# Substitutions in a nanobody directed at a bacterial chaperone

The target was a molecular chaperone from Enterobacteriaceae, possibly a single domain of it. Its site combined strand residues Thr41, Ile43 and Met61 with loop residues including Thr59, Ile83, Asp85, Phe86, Gly87 and Lys89.

Target sequence: KLFYRPKAILPEKYSRWDNQLVLHKVSGGYRVENPTPYYMTVIGITAAPGQAVAQGFQTVMVAPKSSAMVKSAQFATPHVTTINDFGGKPTLPFRCNGDVCRAEVPKS

Starting nanobody sequence: EVQLQASGGGLVQPGGSLRLSCAASGITSSIHMTSWYRQAPGKQREVVATIRMNGGARYQDSVEGRFTISRDMAKNTVYLQMNSLKPEDTAVYFCNAITIRGRFNEYWGQGTQVTVSS

Predicted complex (target, then binder):
Amino acid sequence: KLFYRPKAILPEKYSRWDNQLVLHKVSGGYRVENPTPYYMTVIGITAAPGQAVAQGFQTVMVAPKSSAMVKSAQFATPHVTTINDFGGKPTLPFRCNGDVCRAEVPKS
Amino acid sequence: EVQLQASGGGLVQPGGSLRLSCAASGITSSIHMTSWYRQAPGKQREVVATIRMNGGARYQDSVEGRFTISRDMAKNTVYLQMNSLKPEDTAVYFCNAITIRGRFNEYWGQGTQVTVSS
């Protein structure tokens, strides 16, 4: 039992946490920063939506409030695919300003 | 290579119960999560319930409280206990498994028909 677990750890059923990831271009790929309280599993980084992930891409589970190296080619607009709590695999485009890339928030 | 065998479907009256089984074979790495999906005629396949490696479960709103996902680690089998069945639950049910050791892999079982009709 987790008596000190804040309610914010249990987000709304369809809350998007993948849009909070930050990509930092580094030698060999990206350092993926996860500022959220949840594990974020990265299963692909591609140049465009619907592209197959490179044959040698290795999945990375990024721990809460941490970062991890993800080996990848670097792209002008990296598209990051993650696994959500229902096994869904959303893909988000990231816009880069210099070496720092942030998710594009969809306009509703 | 992981192969999934879904079974346990059938014809049942509204209010009845069924238990689906998803038996996994060919396992060479830990299964990260197992999910049940369903697809009704003319509709898109939708996720129903998911159980993660740590035992955590999530449910679609329309089945929460009525369906329970569970697993038997010794048998490499995941179950979906479906209670208080409604005609709206009529669909082909598919199990799905994800492994993430190295690259991402996804496996699908054959479907099992569930029909809820008076």

All structures and binding effects were computed, not measured. Numbering is sequential along each chain, not by an antibody scheme. Each design was built on and compared with the template, the best design up to that point. Substituted residues belong to the nanobody, and their contact partners to the target.

## His32 to Tyr

What His32 to Tyr produced was tighter predicted binding. In CDR1, histidine had only grazed Met61, whereas tyrosine packed against Thr41, Met61 and Ile83 and hydrogen-bonded to Thr41. A longer ring with a polar tip apparently suited this mostly nonpolar patch. The design became the template.

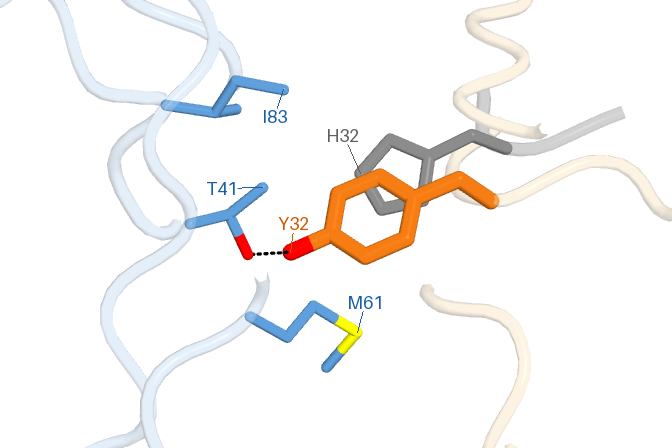
His32 to Tyr beside Thr41, Met61 and Ile83, with the old side chain gray, the new one orange and target residues blue. Only one of the repeated predictions is pictured each time, with dashes for its possible hydrogen bonds; the discussion ignores those that don't recur across predictions.

## Arg52 to Ser and Ile100 to Phe

In the computational screen, Arg52 to Ser with Ile100 to Phe was predicted to weaken binding greatly. Arg52 (CDR2) had formed a salt bridge with Asp85, and Ile100 (CDR3) had packed on Thr59 and Met61. No reliable pose emerged, so lost charge and added bulk both remained possible causes. The template was kept.

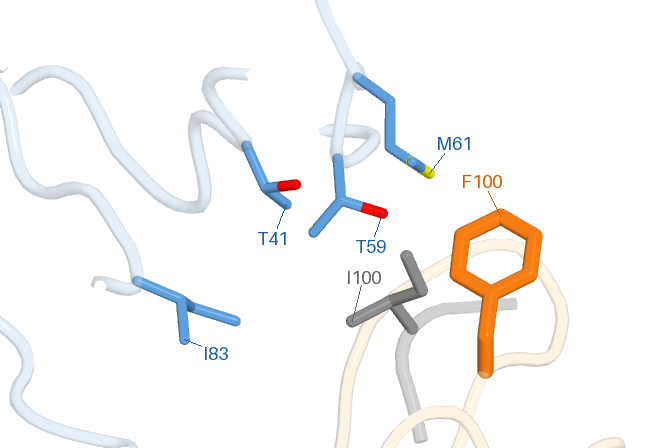
Ile100 to Phe, overlaid on the template's pose, near Thr41, Thr59, Met61 and Ile83.

## Arg58 to Tyr

The modelled effect of Arg58 to Tyr on binding was detrimental. This CDR2 arginine had lain against Asp85 and Phe86, forming a salt bridge with the aspartate. Tyrosine retained only the Phe86 contact, the pose shifted, and the nanobody's Asp61 lost its salt bridge to the target's Lys13. A ring evidently could not replace the charge, and the substitution was dropped.

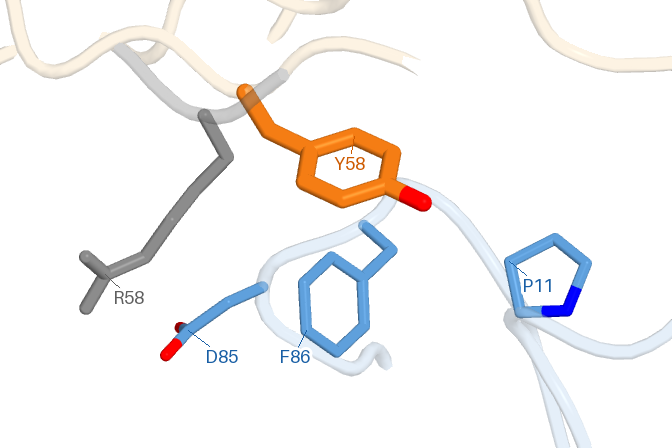
Arg58 to Tyr near Pro11, Asp85 and Phe86.

## Arg58 to Phe and Gly102 to Phe

Arg58 to Phe with Gly102 to Phe gave much weaker predicted binding. The complex could not be modelled with confidence. Phenylalanine removed the charge facing Asp85 and may also have crowded CDR3, where the Gly102 backbone had hydrogen-bonded to Thr59. Neither substitution was kept.

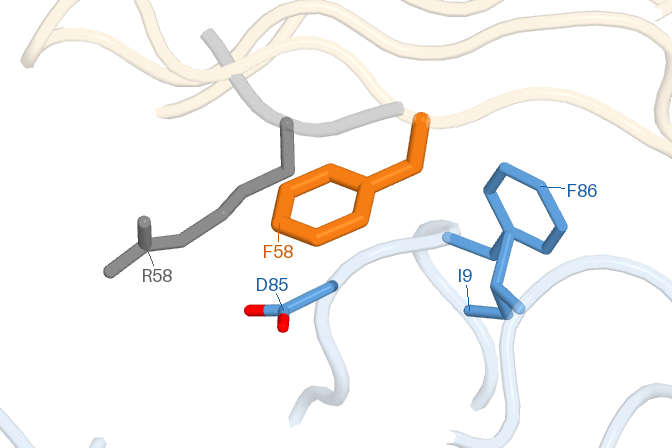
Arg58 to Phe near Ile9, Asp85 and Phe86.

## Arg103 to Glu

Arg103 to Glu was predicted to strengthen binding. The CDR3 arginine had merely brushed Phe57 and Thr59, while glutamate rested on Gly56 and hydrogen-bonded to its backbone. A carboxylate can accept a bond from a backbone amide, which may explain the gain. This design became the template.

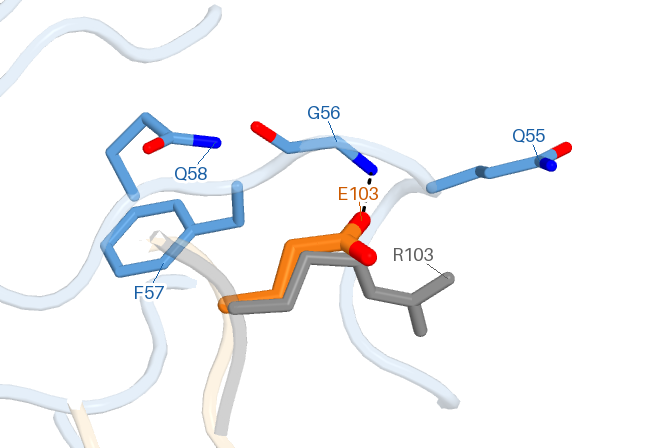
Arg103 to Glu beside Gln55, Gly56, Phe57 and Gln58.

## Arg58 to Gln and Glu103 to Asp

The computed effect of Arg58 to Gln with Glu103 to Asp was strongly detrimental. No dependable pose was found. Glutamine could not form the Asp85 salt bridge, and the shorter aspartate may have fallen short of Gly56. The template was unchanged.

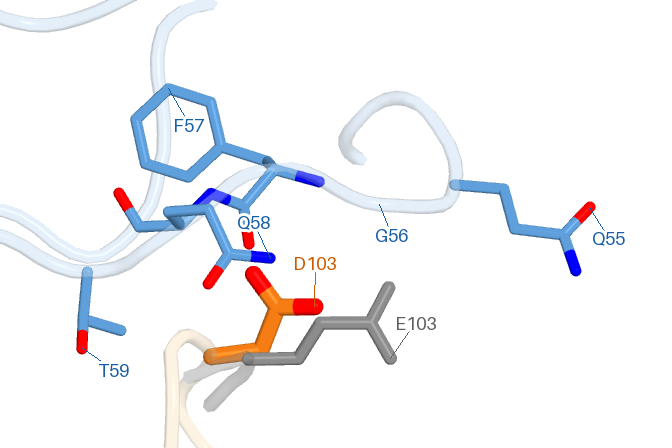
Glu103 to Asp, overlaid on the template's pose, beside target residues Gln55 to Thr59.

## Ile98 to Met and Asn105 to Lys

What Ile98 to Met and Asn105 to Lys produced was much tighter predicted binding. Isoleucine had scarcely reached Ile83 and Gly87, but the longer, flexible methionine packed on both and on Lys89. Position 105, also in CDR3, made no lasting contact before or after. A backbone hydrogen bond to Thr59 passed from Ile100 to Phe104. The contacts pointed to methionine, but neither substitution was tested alone, and both were carried forward.

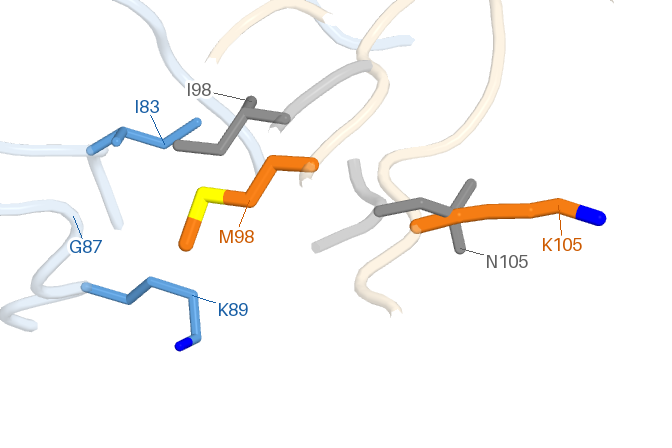
Ile98 to Met and Asn105 to Lys, with Ile83, Gly87 and Lys89.

## Tyr32 to Arg and Phe104 to Leu

The screen predicted that Tyr32 to Arg with Phe104 to Leu would weaken binding greatly. Arginine held none of tyrosine's contacts with Thr41, Met61 and Ile83. In CDR3, leucine kept phenylalanine's packing on Ile43 and Ile83 but missed Lys89. Both changes plausibly left nonpolar surface less covered, and both were discarded.

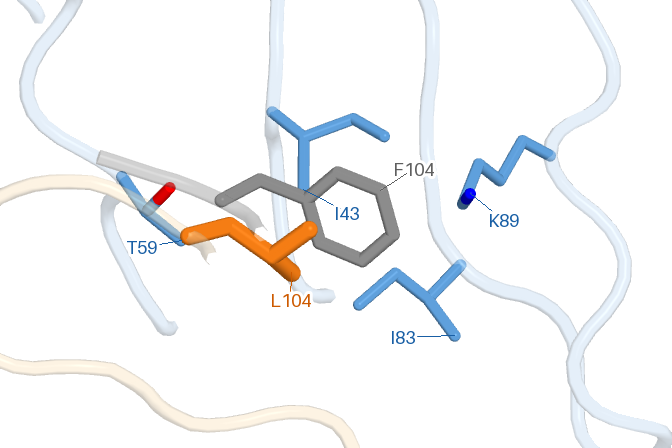
Phe104 to Leu among Ile43, Thr59, Ile83 and Lys89.

## Tyr32 to Trp, Thr50 to Leu and Ile100 to Thr

The predicted effect of Tyr32 to Trp, Thr50 to Leu and Ile100 to Thr was strongly detrimental. In a shifted pose, tryptophan packed only on Ile83, without the Thr41 hydrogen bond. Leu50 (CDR2) still met Phe86 but lacked the hydroxyl for bonding to the Asp85 backbone. Thr100 kept Thr59 and lost Thr41 and Met61. Any of these losses could have contributed, and the template stood.

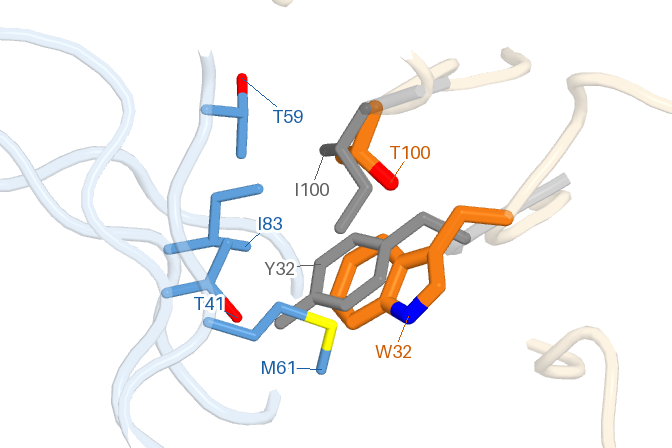
Ile100 to Thr and Tyr32 to Trp near Thr41, Thr59, Met61 and Ile83.

## Tyr32 to Ser and Gly102 to Tyr

Tyr32 to Ser with Gly102 to Tyr produced far weaker modelled binding. Serine made no stable contact, suggesting that a hydroxyl needed the ring's reach, and the nanobody's Met98 came away from Ile83. Tyr102 preserved glycine's backbone bonding to Thr59, so the visible losses pointed more toward position 32. The design was set aside.

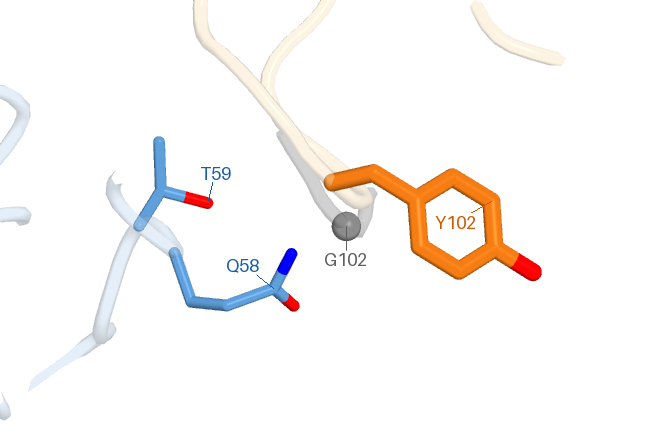
Gly102 to Tyr beside Gln58 and Thr59.

## Arg52 to Asn, Met98 to Lys and Phe104 to Ile

Arg52 to Asn, Met98 to Lys and Phe104 to Ile were together predicted to weaken binding greatly. No trustworthy pose resulted. Arg52 had only grazed Asp85 in this template, whereas Met98 and Phe104 had both packed on Ile83 and Lys89. Placing a positive charge beside Lys89 and removing the ring may both have been costly. None was retained.

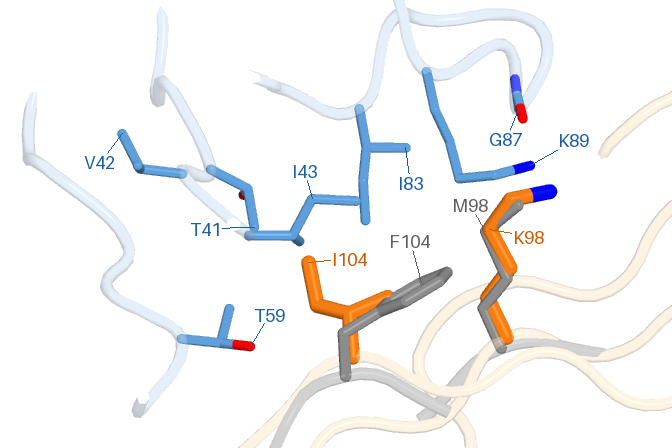
Phe104 to Ile and Met98 to Lys, overlaid on the template's pose, near Ile43, Ile83, Gly87 and Lys89.

## Tyr32 to Asp

The computed effect of Tyr32 to Asp was strongly detrimental. Aspartate lost the Thr41 hydrogen bond and the packing on Met61 and Ile83, and the pose shifted. As a lone substitution it isolated the value of Tyr32, which a short, charged side chain apparently could not match on this patch. Tyrosine was kept.

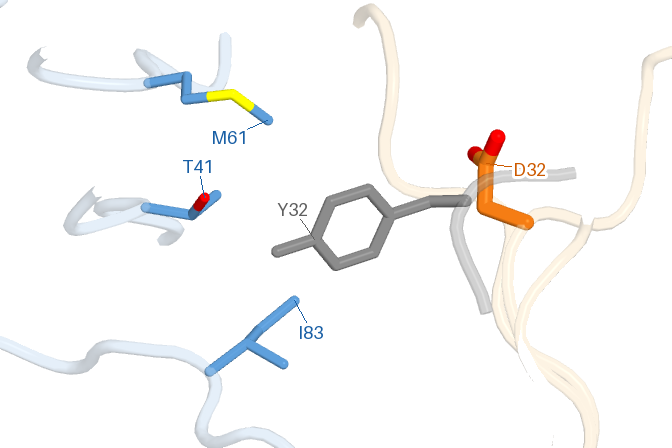
Tyr32 to Asp near Thr41, Met61 and Ile83.

## Asn54 to Phe

What Asn54 to Phe produced was essentially unaltered predicted binding. The CDR2 asparagine had made no persistent contact. Phenylalanine reached Met61, but the nanobody's Ile100 lost its hold on that residue, so one contact may simply have replaced another. The template stayed.

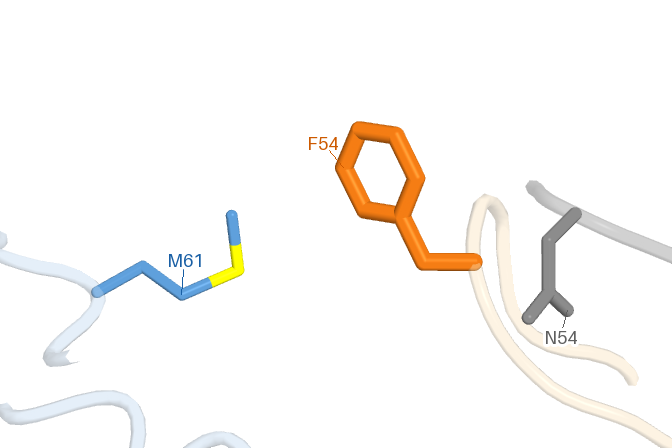
Asn54 to Phe beside Met61.

## Arg52 to Lys, Tyr59 to Phe and Arg101 to Ala

In the screen, Arg52 to Lys, Tyr59 to Phe and Arg101 to Ala were predicted to strengthen binding. Lys52 formed a salt bridge with Asp85, which arginine had hardly touched, and the nanobody's Met33 now packed there too. Position 59 (CDR2) remained marginal near Phe86, and position 101 (CDR3) had no consistent contact either way. The salt bridge was a plausible but unisolated cause, and all three entered the template.

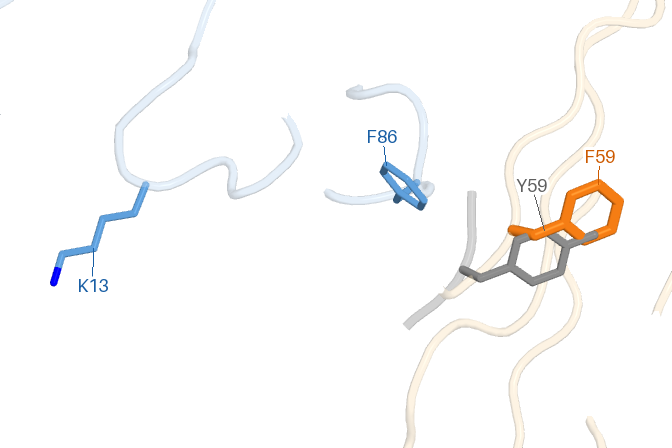
Tyr59 to Phe near Lys13 and Phe86.

## Met98 to Ile and Glu103 to Arg

The modelled effect of Met98 to Ile with Glu103 to Arg was strongly detrimental. Both restored starting residues. Isoleucine again only skimmed Ile83 and Gly87. Arginine exchanged the Gly56 contacts for hydrogen bonds to Gln55 and the Val53 backbone, which evidently did not offset the combined losses. The reversions were dropped.

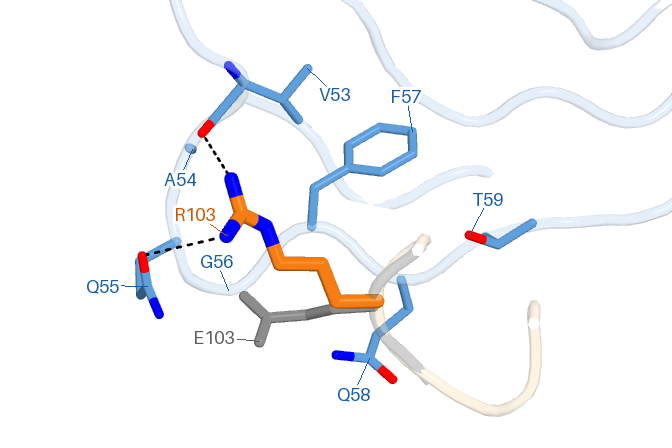
Glu103 to Arg beside target residues Val53 to Thr59.

## Met33 to Tyr and Thr50 to Met

Met33 to Tyr with Thr50 to Met gave much weaker predicted binding. The pose shifted, and Tyr33 (CDR1) left Asp85 to take over the Thr41 hydrogen bond and Ile83 packing from its neighbor Tyr32. Met50 packed on Asp85 and Phe86 but lost threonine's bond to the Asp85 backbone. The added bulk seemed to displace useful contacts, and the template was retained.

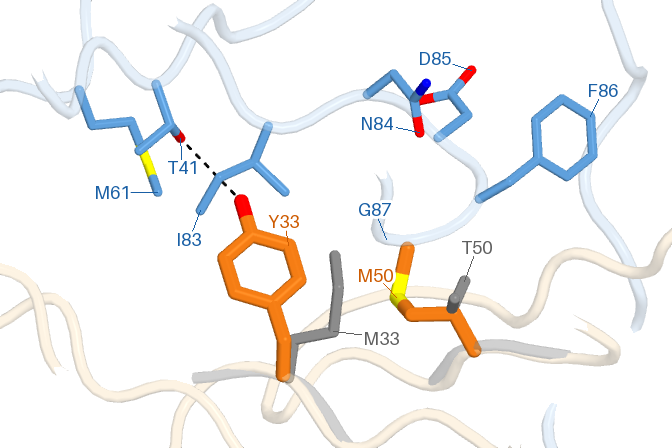
Thr50 to Met and Met33 to Tyr, with the old binder overlaid on the new pose, near Thr41, Ile83, Asp85 and Phe86.

## Phe104 to Ser

Phe104 to Ser was predicted to weaken binding greatly. Serine kept the Ile43 contact and the backbone bond to Thr59, but lost Ile83 and Lys89, and the pose moved. The ring's broad packing therefore seemed to matter, and phenylalanine was kept.

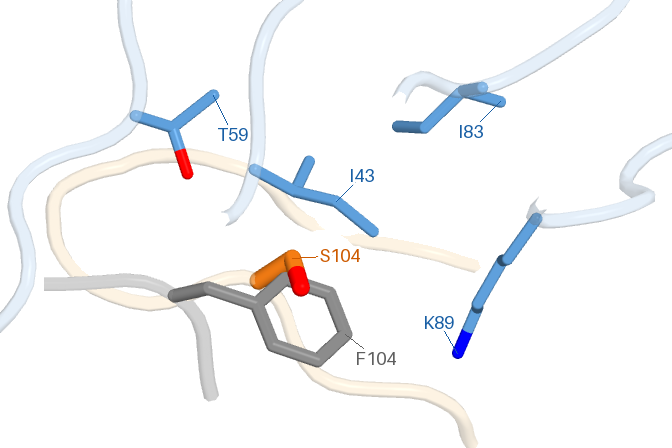
Phe104 to Ser among Ile43, Thr59, Ile83 and Lys89.

## The final design and the target's preferences

The best design carried Tyr32, Lys52, Phe59, Met98, Ala101, Glu103 and Lys105. It was predicted to bind far better than the starting nanobody, with a confidently modelled interface.

Final sequence: EVQLQASGGGLVQPGGSLRLSCAASGITSSIYMTSWYRQAPGKQREVVATIKMNGGARFQDSVEGRFTISRDMAKNTVYLQMNSLKPEDTAVYFCNAMTIAGEFKEYWGQGTQVTVSS

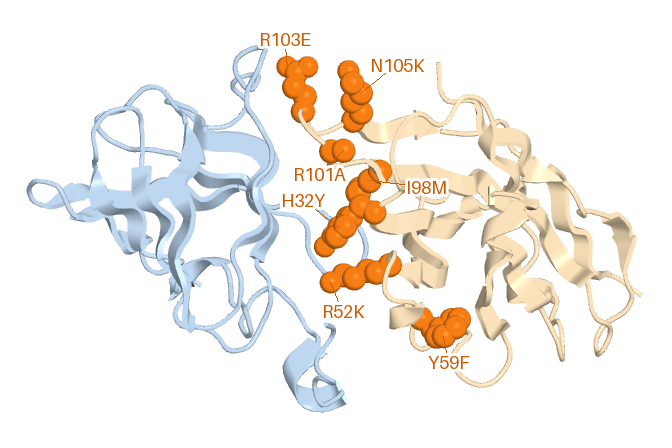
The final complex, with the target pale blue, the nanobody pale orange and side chains differing from the start as orange spheres.

The predictions favored covering the target's Ile83 and its surroundings with large side chains: Tyr32, whose hydroxyl reached Thr41; flexible Met98, extending to Gly87 and Lys89; and aromatic Phe104, spanning Ile43 to Lys89. Nonpolar Ile100 covered Thr41, Thr59 and Met61, while the CDR3 backbone bonded to Thr59.

At the target's Asp85 and Phe86, they favored positively charged Arg58 and Lys52 alongside a small hydroxyl-bearing Thr50, with framework Val47 against Phe86. Acidic residues suited CDR3, where Glu103 met the Gly56 backbone and Glu106 paired with Lys89.

Single substitutions argued against a short acid at nanobody position 32, an uncharged ring at 58, arginine at 103 and a small polar residue at 104. Extra bulk at 33, 50, 100 or 102 was disfavored only in combinations, so that caution was less certain.